# Nanobody variants against a peptidase M24 domain

The target was a bacterial peptidase M24 domain-containing protein.

Target sequence: MEVYHHLVHIAHEIIAEAFSAQVITPGVTTATDVVWWMREKIKELKLDTWFQPSVSIQRAPSSSYQGLVIHQGDLLHCDIGITYLRLNSDTQEHAYVLRPGEIDAPEGLKKALAVGNRLQDILIAEFQAGRTGNEVLRLALQKAKAEGIEASIYSHPLGFHGHAAGPTIGLWDHQEGVPGPGDYPLYLDTCYSIELNVQVPMPEWGGKKVRIALEQDAVFTGEGVTFLDGRQTSFHLIR

Starting nanobody, numbered sequentially along its chain: QVQLQESGGGLVQPGGSLRLSCAASGTFISSLDIGWYRQAPGKERELVASIYKDGKTRYAESVEGRFTISRDNVKNTLYLQMNSLKPEDTAMYYCRDFPWDSWGQGTQVTVSS

Predicted complex (target, then binder):
């Protein structure tokens, strides 16, 4: 478990540097440039990826910008997975590119991230030994709906043995349950990627929904679900 | 913005084969959870096959053993190899990027004698 905490911490450090002014120059750096920087960094650390990293951009409807060059006012998202000694991490986080005069992200984005964090709390609270992945999914989505959260959940086991040791908890294409892998029960001392998204109307974007997609690695024990290296509760800010 | 463009549909006899393509732009195909859907006339869209960023695949029961989903990271393209085609496979086939809910415009597959 100590190696796993360290691997997840490395993933967080890579994201924090990638989503910083040391890597991104607004108006110059592309989302593709950041992906290749992440791959180079992982290679420098003598680690591997187990899927191609991604960097994506969401923009206000009023933005005149198009394409993959990163600009002020952009909301960024990444998804990276690194491998060490057959252990896999899986992490998604967001960054905001500050406009001139801003010291933080717009309140609508911060509230949207908080809704994402609330869905994380809703989901992990449903973990109980002996429940199936499909039961956890159903209960979490019911609670989210009752709170007015537009949610999707697609969490999964982690580690090179993780798939056989735990259930799938939703898929993008199976929000009503995953026959087979979702029928498998939760066991104590197993690891999961808590992977999900919310869509939240953003007043600063004229009511257009922002998608906040989050993924953090966690362990399920008799004490409940604990994130291996915390989670994102504030944006990476890029000046 | 992810953009998806399907091709490769056509008319084929029962028992025949086709390979559909879905060219992606605006991202790496290997970074996506992505899949194929189909829609027969008067029916709802149904999932046919998915490939996840980790390389794992899933198939609808009606096509398992006959269809194979794959990707070519160099060409940035998703494929659906369809073998042993049946008249009930007749539909408009779409690719869909799951995280961002992008869809292509579709390619028609018609299986008739």
């Amino acid at each position: 478990m100590e190696v796993y905490h360290h691997l997840v911490h490395i993933a967080h450090e890579i994201i924090a540097e990638a989503f910083s002014a040391q890597v991104i120059t607004p108006g110059v750096t592309t989302a593709t440039d950041v992906v290749w920087w992440m791959r180079e960094k992982i290679k420098e650390l003598k680690l591997d990826t187990w899927f191609q990293p991604s960097v994506s951009i969401q923009r206000a409807p009023s933005s005149s910008y198009q394409g993959l060059v990163i600009h002020q006012g952009d909301l960024l998202h990444c998804d990276i997975g690194i491998t060490y000694l057959r252990l896999n991490s899986d992490t998604q986080e967001h960054a905001y590119v500050l406009r001139p005069g801003e010291i933080d992200a717009p309140e609508g984005l911060k509230k949207a991230l908080a809704v994402g964090n609330r869905l994380q709390d809703i989901l992990i609270a449903e973990f109980q030994a002996g429940r199936t992945g499909n039961e956890v999914l159903r209960l979490a989505l019911q609670k989210a709906k009752a709170e007015g959260i537009e949610a999707s959940i697609y969490s999964h086991p982690l580690g090179f043995h993780g798939h056989a040791a735990g259930p799938t908890i939703g898929l993008w294409d199976h929000q009503e349950g995953v026959p087979g892998p979702g029928d498998y029960p939760l066991y104590l001392d197993t690891c999961y990627s808590i992977e999900l998204n919310v869509q939240v109307p953003m007043p600063e974007w004229g009511g257009k929904k922002v998608r906040i997609a989050l993924e953090q690695d966690a362990v399920f024990t008799g004490e409940g679900v604990t994130f291996l290296d915390g989670r994102q509760t504030s944006f990476h800010l890029i000046r | 913005q992810v953009q998806l463009q399907e091709s490769g549909g056509g008319l084929v006899q029962p028992g025949g084969s086709l390979r559909l393509s879905c060219a992606a732009s605006g991202t790496f195909i290997s970074s996506l959870d992505i899949g194929w859907y189909r829609q027969a006339p008067g029916k709802e869209r149904e999932l046919v096959a998915s490939i996840y960023k980790d390389g794992k695949t899933r198939y609808a029961e009606s096509v398992e053993g006959r269809f194979t989903i794959s990707r070519d990271n160099v060409k940035n393209t998703l494929y659906l190899q369809m073998n042993s085609l049946k008249p009930e496979d007749t539909a408009m086939y779409y690719c869909r990027d799951f995280p961002w809910d992008s869809w292509g415009q579709g390619t028609q597959v018609t299986v008739s004698s």

Every structure and outcome here was a computed prediction, not a laboratory measurement.

## 1. Variant F28L/S31D

With F28L/S31D, the binder's predicted affinity for the target fell sharply. In the starting CDR1, Phe28 lay against target Thr32, Val35, Trp36 and Gln52, while binder Ser31 hydrogen-bonded to the backbone of target Gln52 and Pro53. The variant could not be placed reliably, so its contacts were unknown. Losing the ring or bringing a carboxylate near the target backbone may have been responsible. The starting design remained the parent sequence.

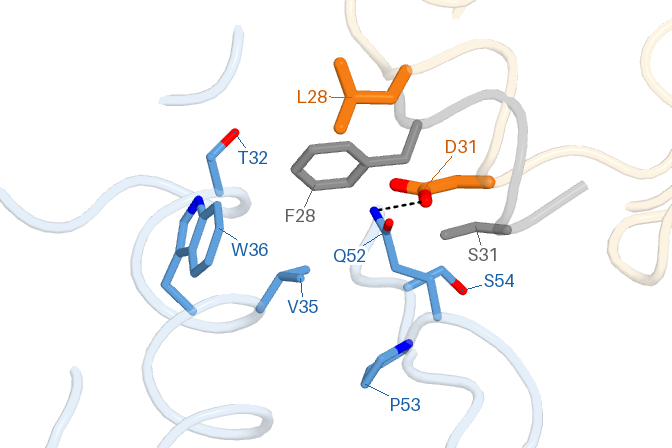
F28L/S31D with target Thr32, Val35, Trp36, Gln52, Pro53 and Ser54, showing old side chains in gray, new ones in orange and target residues in blue. Only one of the repeated predictions is pictured each time, with dashes for its possible hydrogen bonds; the text counts only contacts that most of the models share.

## 2. Variant F98K/P99A

Modelling suggested that F98K/P99A had little effect on recognition of the target, and neither swap was kept. In CDR3, Phe98 had touched target Trp172 and Asp173, whereas lysine met Trp172 and Tyr154 and formed a salt bridge with Glu195. Binder Ala99 lost the proline's contact with target Trp172 and its backbone hydrogen bond to Arg211, and binder Asp33 and Trp100 also lost contacts. The gains and losses may have cancelled.

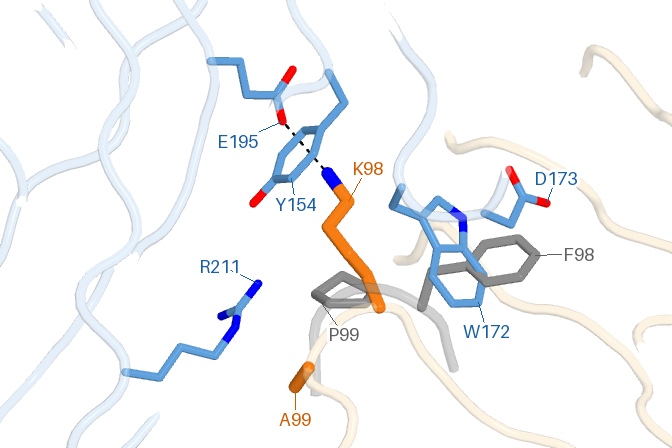
F98K/P99A with target Tyr154, Trp172, Asp173, Glu195 and Arg211.

## 3. Variant R58Y/P99L

Between the parent sequence and R58Y/P99L, the better predicted binder was the variant, by a wide margin. In CDR2, Arg58 had rested on target Leu171, and tyrosine lay against His174 instead. Binder Leu99 kept the proline's contact with target Trp172 and backbone hydrogen bond to Arg211, and also reached Ala213. Elsewhere, binder Trp100 gained a hydrogen bond to target Ser56, while binder Lys53 lost its salt bridge to target Asp90.

Fuller nonpolar and aromatic packing was a plausible cause, though neither swap was tested alone. This variant became the parent sequence.

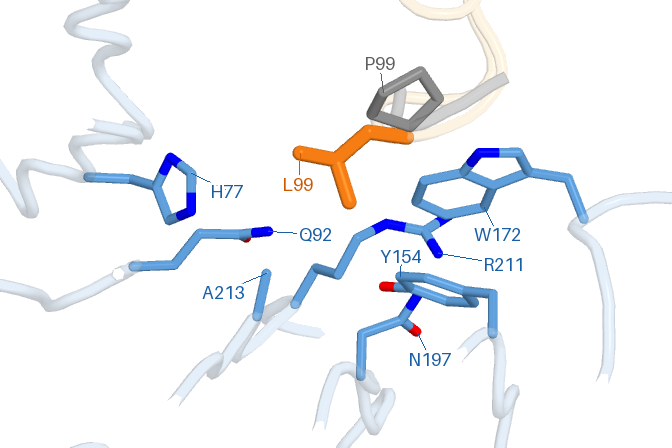
P99L with target residues including Trp172, Arg211 and Ala213.

## 4. Variant Y58V/L99K

With Y58V/L99K, computed affinity fell, and the parent sequence stood. Binder Tyr58 had lain against target His174, but valine only grazed that loop. Binder Lys99 kept the backbone hydrogen bond to target Arg211, trading Trp172 and Ala213 for His77 and a salt bridge with Asp79. Binder Ser50 and Tyr52 gained hydrogen bonds, while Phe28 slipped off the target's Trp36. The new polar contacts apparently did not repay the lost packing.

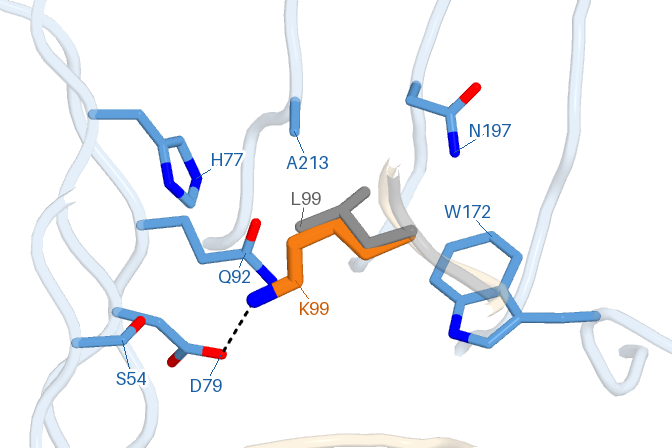
L99K with target residues including His77, Asp79, Trp172 and Ala213.

## 5. Variant S30D/T57I

The prediction indicated that S30D/T57I enhanced recognition of the target, and both swaps entered the parent sequence. In CDR1, Ser30 had only brushed target Gln52, and aspartate settled against it. Binder position 57, in CDR2, made no lasting target contact as either threonine or isoleucine. A somewhat larger polar group may have suited the glutamine's amide, although an indirect contribution from the isoleucine could not be excluded.

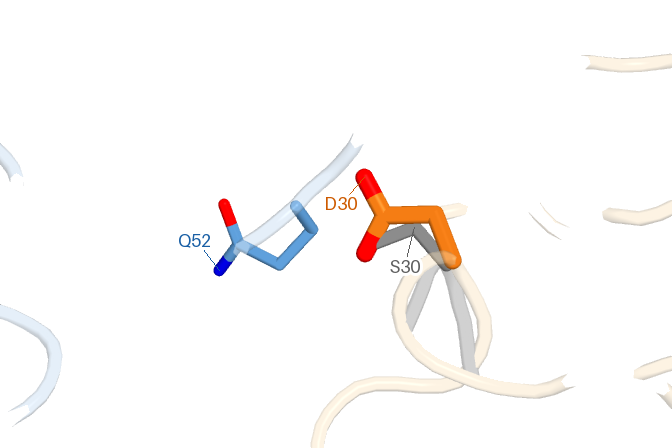
S30D with target Gln52.

## 6. Variant D30T/W100M

Of the parent sequence and D30T/W100M, the parent was predicted to bind far better and was retained. Trp100 in CDR3 had spread across target Ser56, Gln58, His77 and Arg211 and hydrogen-bonded to Ser56. Methionine touched only Ser56, without that bond. Binder Thr30 still met target Gln52, so the missing indole seemed the likelier cause. Binder Lys53 gained a salt bridge to target Glu195, which did not rescue the variant.

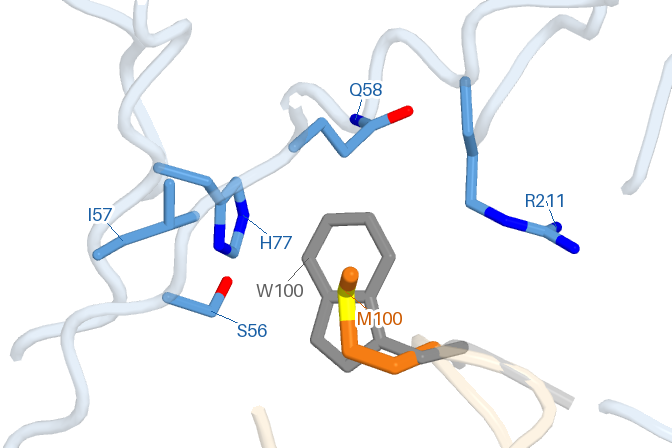
W100M with target Ser56, Ile57, Gln58, His77 and Arg211.

## 7. Variant G26L/Y52T

With G26L/Y52T, predicted affinity stayed about where it was, and the swaps were not adopted. In CDR1, leucine made real contact with target Leu68, which binder Gly26 had scarcely reached. In CDR2, Tyr52 had covered target Leu171 and Trp172, whereas threonine held no consistent contact. Either the new hydrophobic contact offset the lost one, or neither mattered much.

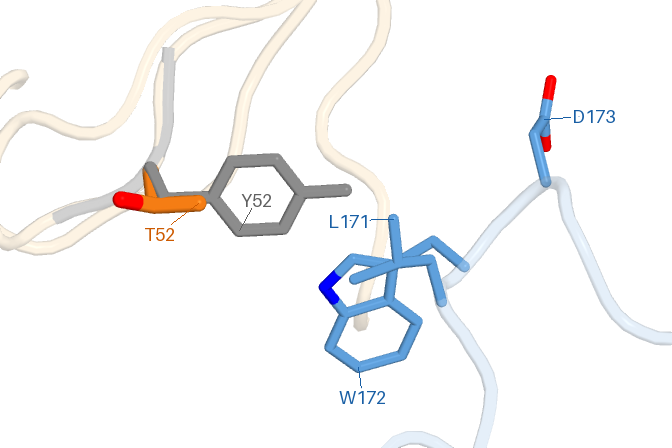
Y52T with target Leu171, Trp172 and Asp173.

## 8. Variant S31K/Y58L

Modelling suggested that S31K/Y58L severely hindered recognition, so the parent sequence was kept. Binder Ser31 had hydrogen-bonded to the target backbone at Gln52 and Pro53, and binder Tyr58 had leaned on target His174. No dependable binding arrangement emerged for the variant. As with aspartate earlier, a larger, charged residue may not have fitted the serine's place, but both cases included a second swap.

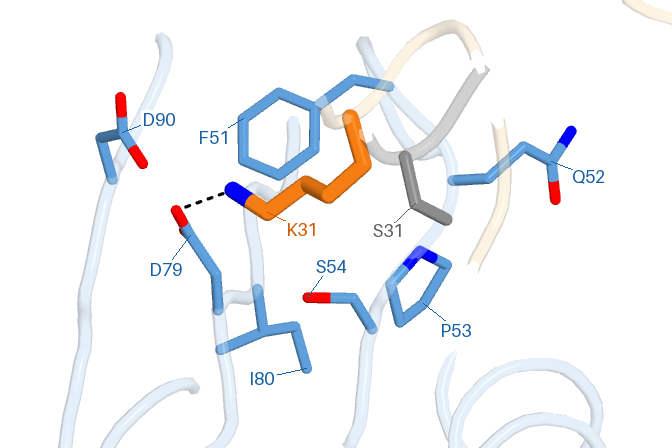
S31K with target residues including Gln52, Pro53, Ser54 and Asp79.

## 9. Variant G26S/D30Y

Between the parent sequence and G26S/D30Y, the better modelled binder was the parent, which carried on. Binder Ser26 made firmer contact with target Leu68 than glycine had, and binder Tyr30 touched target Gln52 as aspartate had. Binder Lys53 also gained a salt bridge to target Glu195. These contacts did not explain the decline.

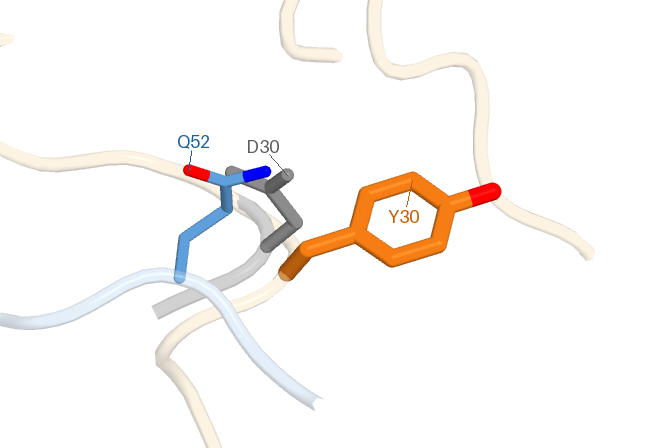
D30Y with target Gln52.

## 10. Variant G26F/D33V

With G26F/D33V, expected affinity dropped steeply, and the variant was set aside. Binder Phe26 reached target Gly67 and Leu68, extending the glycine's faint contact. In the same CDR1 loop, Asp33 had both touched and hydrogen-bonded to target Trp172, and valine kept only the touch. That bond may have been worth more than relief from the nearby negative charge of target Glu195, though the bulky phenylalanine could also have contributed.

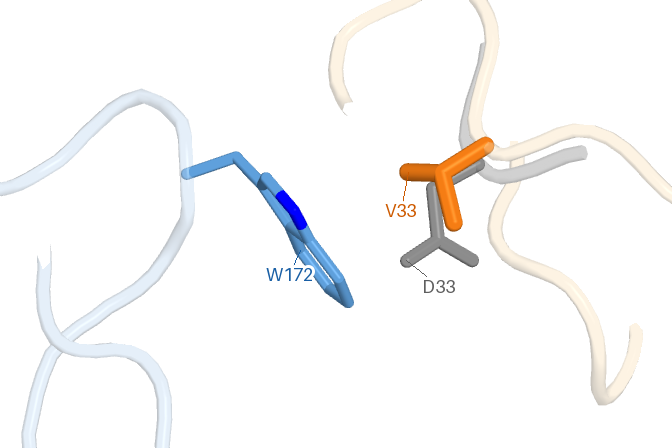
D33V with target Trp172.

## 11. Variant D30E/D33E

The prediction indicated that D30E/D33E greatly impaired recognition, leaving the parent sequence in place. Binder Glu30 retained the contact with target Gln52. Binder Glu33 stayed against target Trp172 and near the like charge of Glu195, but lacked the aspartate's hydrogen bond. Binder Lys53 regained a salt bridge to target Asp90. Since both swaps preserved charge, side-chain length probably mattered, most plausibly where the hydrogen bond was lost.

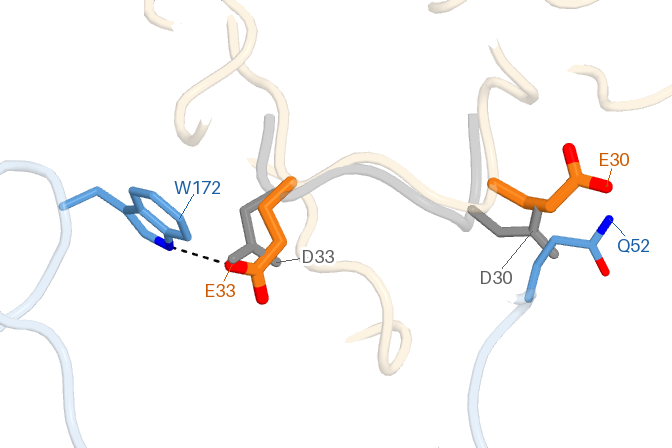
D30E/D33E with target Gln52 and Trp172.

## 12. Variant D54N/F98M

Of the parent sequence and D54N/F98M, the parent was the stronger predicted binder and was kept. Asn54 in CDR2 lay on target Trp50 just as aspartate had, and Met98 in CDR3 preserved the phenylalanine's contact with target Trp172. Binder Lys53 added a salt bridge to target Glu195. The swaps removed a charge and an aromatic ring, but the contacts offered no clear reason for the loss.

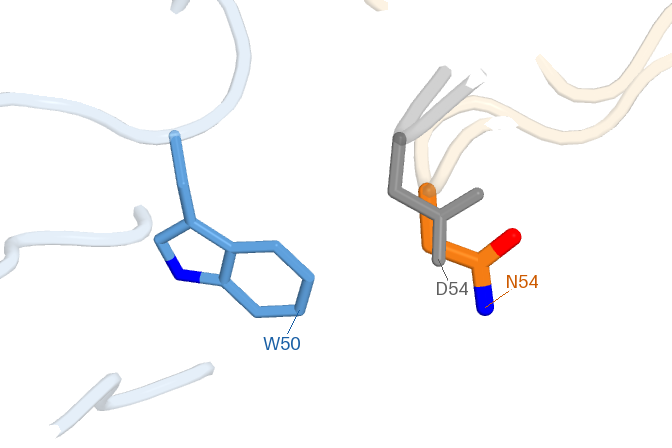
D54N with target Trp50.

## 13. Variant K53Y/Y58A

With K53Y/Y58A, computed affinity fell a long way, and neither swap was retained. Binder Lys53 had rested on target Phe51 and formed a salt bridge with Asp79. The variant sat differently on the target, with its Tyr53 against target His77 and Arg211, and its Ala58 against target Trp172 and Asp173 rather than His174. The lysine's charge pairing, the lost ring at position 58, or both may have helped hold the original orientation.

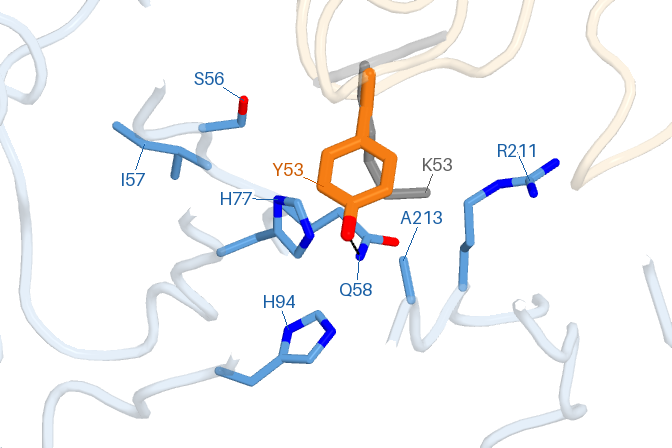
K53Y, with the old binder laid onto the new pose, among target residues including Ser56, His77 and Arg211.

## 14. Variant Y52L/D101S

Modelling suggested that Y52L/D101S strongly hindered recognition, and the parent sequence stood. Binder Leu52 only skimmed target Trp172, where tyrosine had covered Leu171 and Trp172. In CDR3, Ser101 lost the aspartate's marginal contact with target Arg211, and binder Arg96 now lay close to that positive residue. Because losing the tyrosine had been tolerated in G26L/Y52T, an upset charge balance was a reasonable suspect, though unproven.

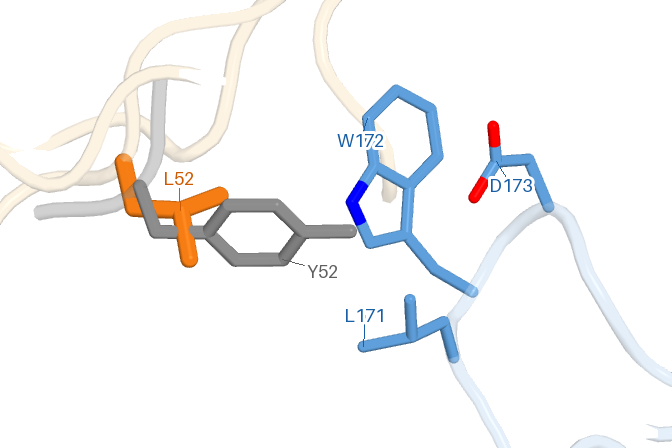
Y52L with target Leu171, Trp172 and Asp173.

## 15. Variant F28I/F98L

Between the parent sequence and F28I/F98L, the parent was by far the better predicted binder and carried on. Binder Ile28 gave up the phenylalanine's contacts with target Thr32, Val35, Trp36 and Gln52, and merely brushed Arg39. Binder Leu98 still met target Trp172, and binder Lys53 added contacts with target Asp79 and Glu195. Vacating the largely hydrophobic helical patch seemed the main cost, although the swaps were not separated.

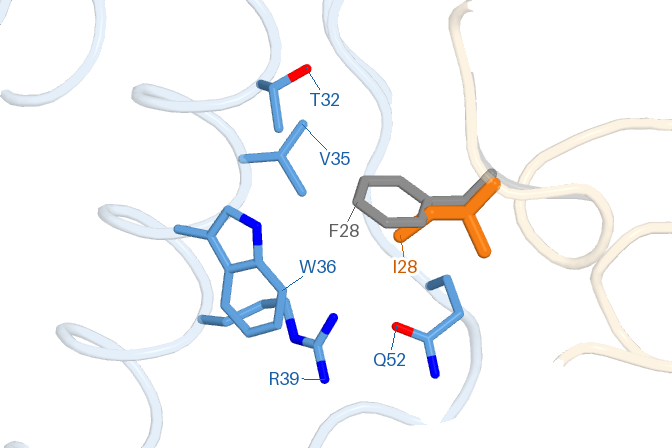
F28I with target Thr32, Val35, Trp36, Arg39 and Gln52.

## 16. Variant F28H/L99F

With F28H/L99F, predicted affinity fell heavily, and the parent sequence was retained. Binder His28 hydrogen-bonded to target Gln52 but lost the helix that phenylalanine had covered. Binder Phe99 kept target Ala213 and the backbone bond to Arg211, but left Trp172 to lie against His77 and Arg211. Binder Lys53 gained salt bridges to target Asp90, Glu195 and Glu215. Again, added charge pairs apparently could not replace the lost hydrophobic contacts.

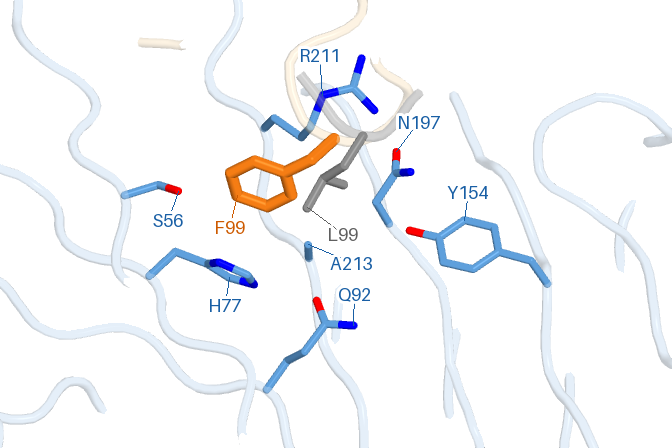
L99F with target residues including His77, Arg211 and Ala213.

## The resulting design and the target's preferences

The best design was variant 5, which carried S30D/T57I/R58Y/P99L relative to the start. It was predicted to bind far better than the starting nanobody, with a confidently modelled interface.

Final sequence: QVQLQESGGGLVQPGGSLRLSCAASGTFIDSLDIGWYRQAPGKERELVASIYKDGKIYYAESVEGRFTISRDNVKNTLYLQMNSLKPEDTAMYYCRDFLWDSWGQGTQVTVSS

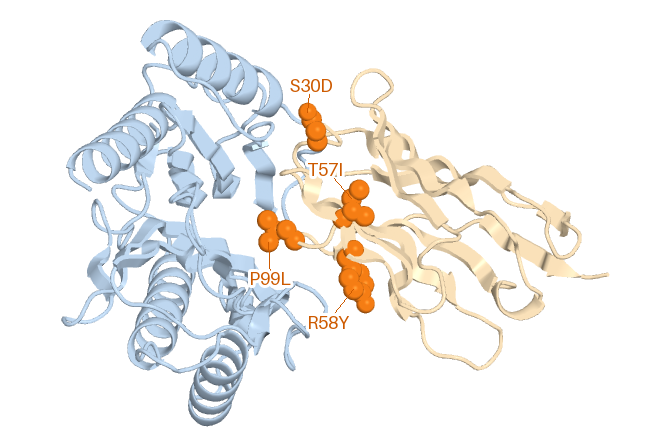
The whole final complex, with the target pale blue, the binder pale orange and the S30D/T57I/R58Y/P99L side chains as orange spheres.

Because swaps came in pairs, preferences at single positions remained inferences. In CDR1, the predictions favored Phe28 for the target's helical patch at Val35 and Trp36, and a small, hydrogen-bonding Ser31 for the target backbone. They also favored short acidic side chains, with binder Asp30 beside target Gln52 and binder Asp33 bonded to target Trp172.

In CDR2, they favored a positive Lys53 facing target Asp79 and an aromatic Tyr58 on target His174. In CDR3, they favored a medium-sized, nonpolar Leu99 against target Trp172 and Ala213, and the broad ring of binder Trp100 across the target strands at Ser56, His77 and Arg211. Binder positions 26, 52 and 98 each tolerated a change in one pairing, without benefit.

The predictions argued against charge at binder position 31, longer acids at 30 and 33, removing the rings at 28, 58 or 100, and possibly removing the acid at 101. Extra salt bridges from binder Lys53 repeatedly appeared in poorer variants, so the computed preference was for preserving close packing and well-placed hydrogen bonds over adding charge pairs.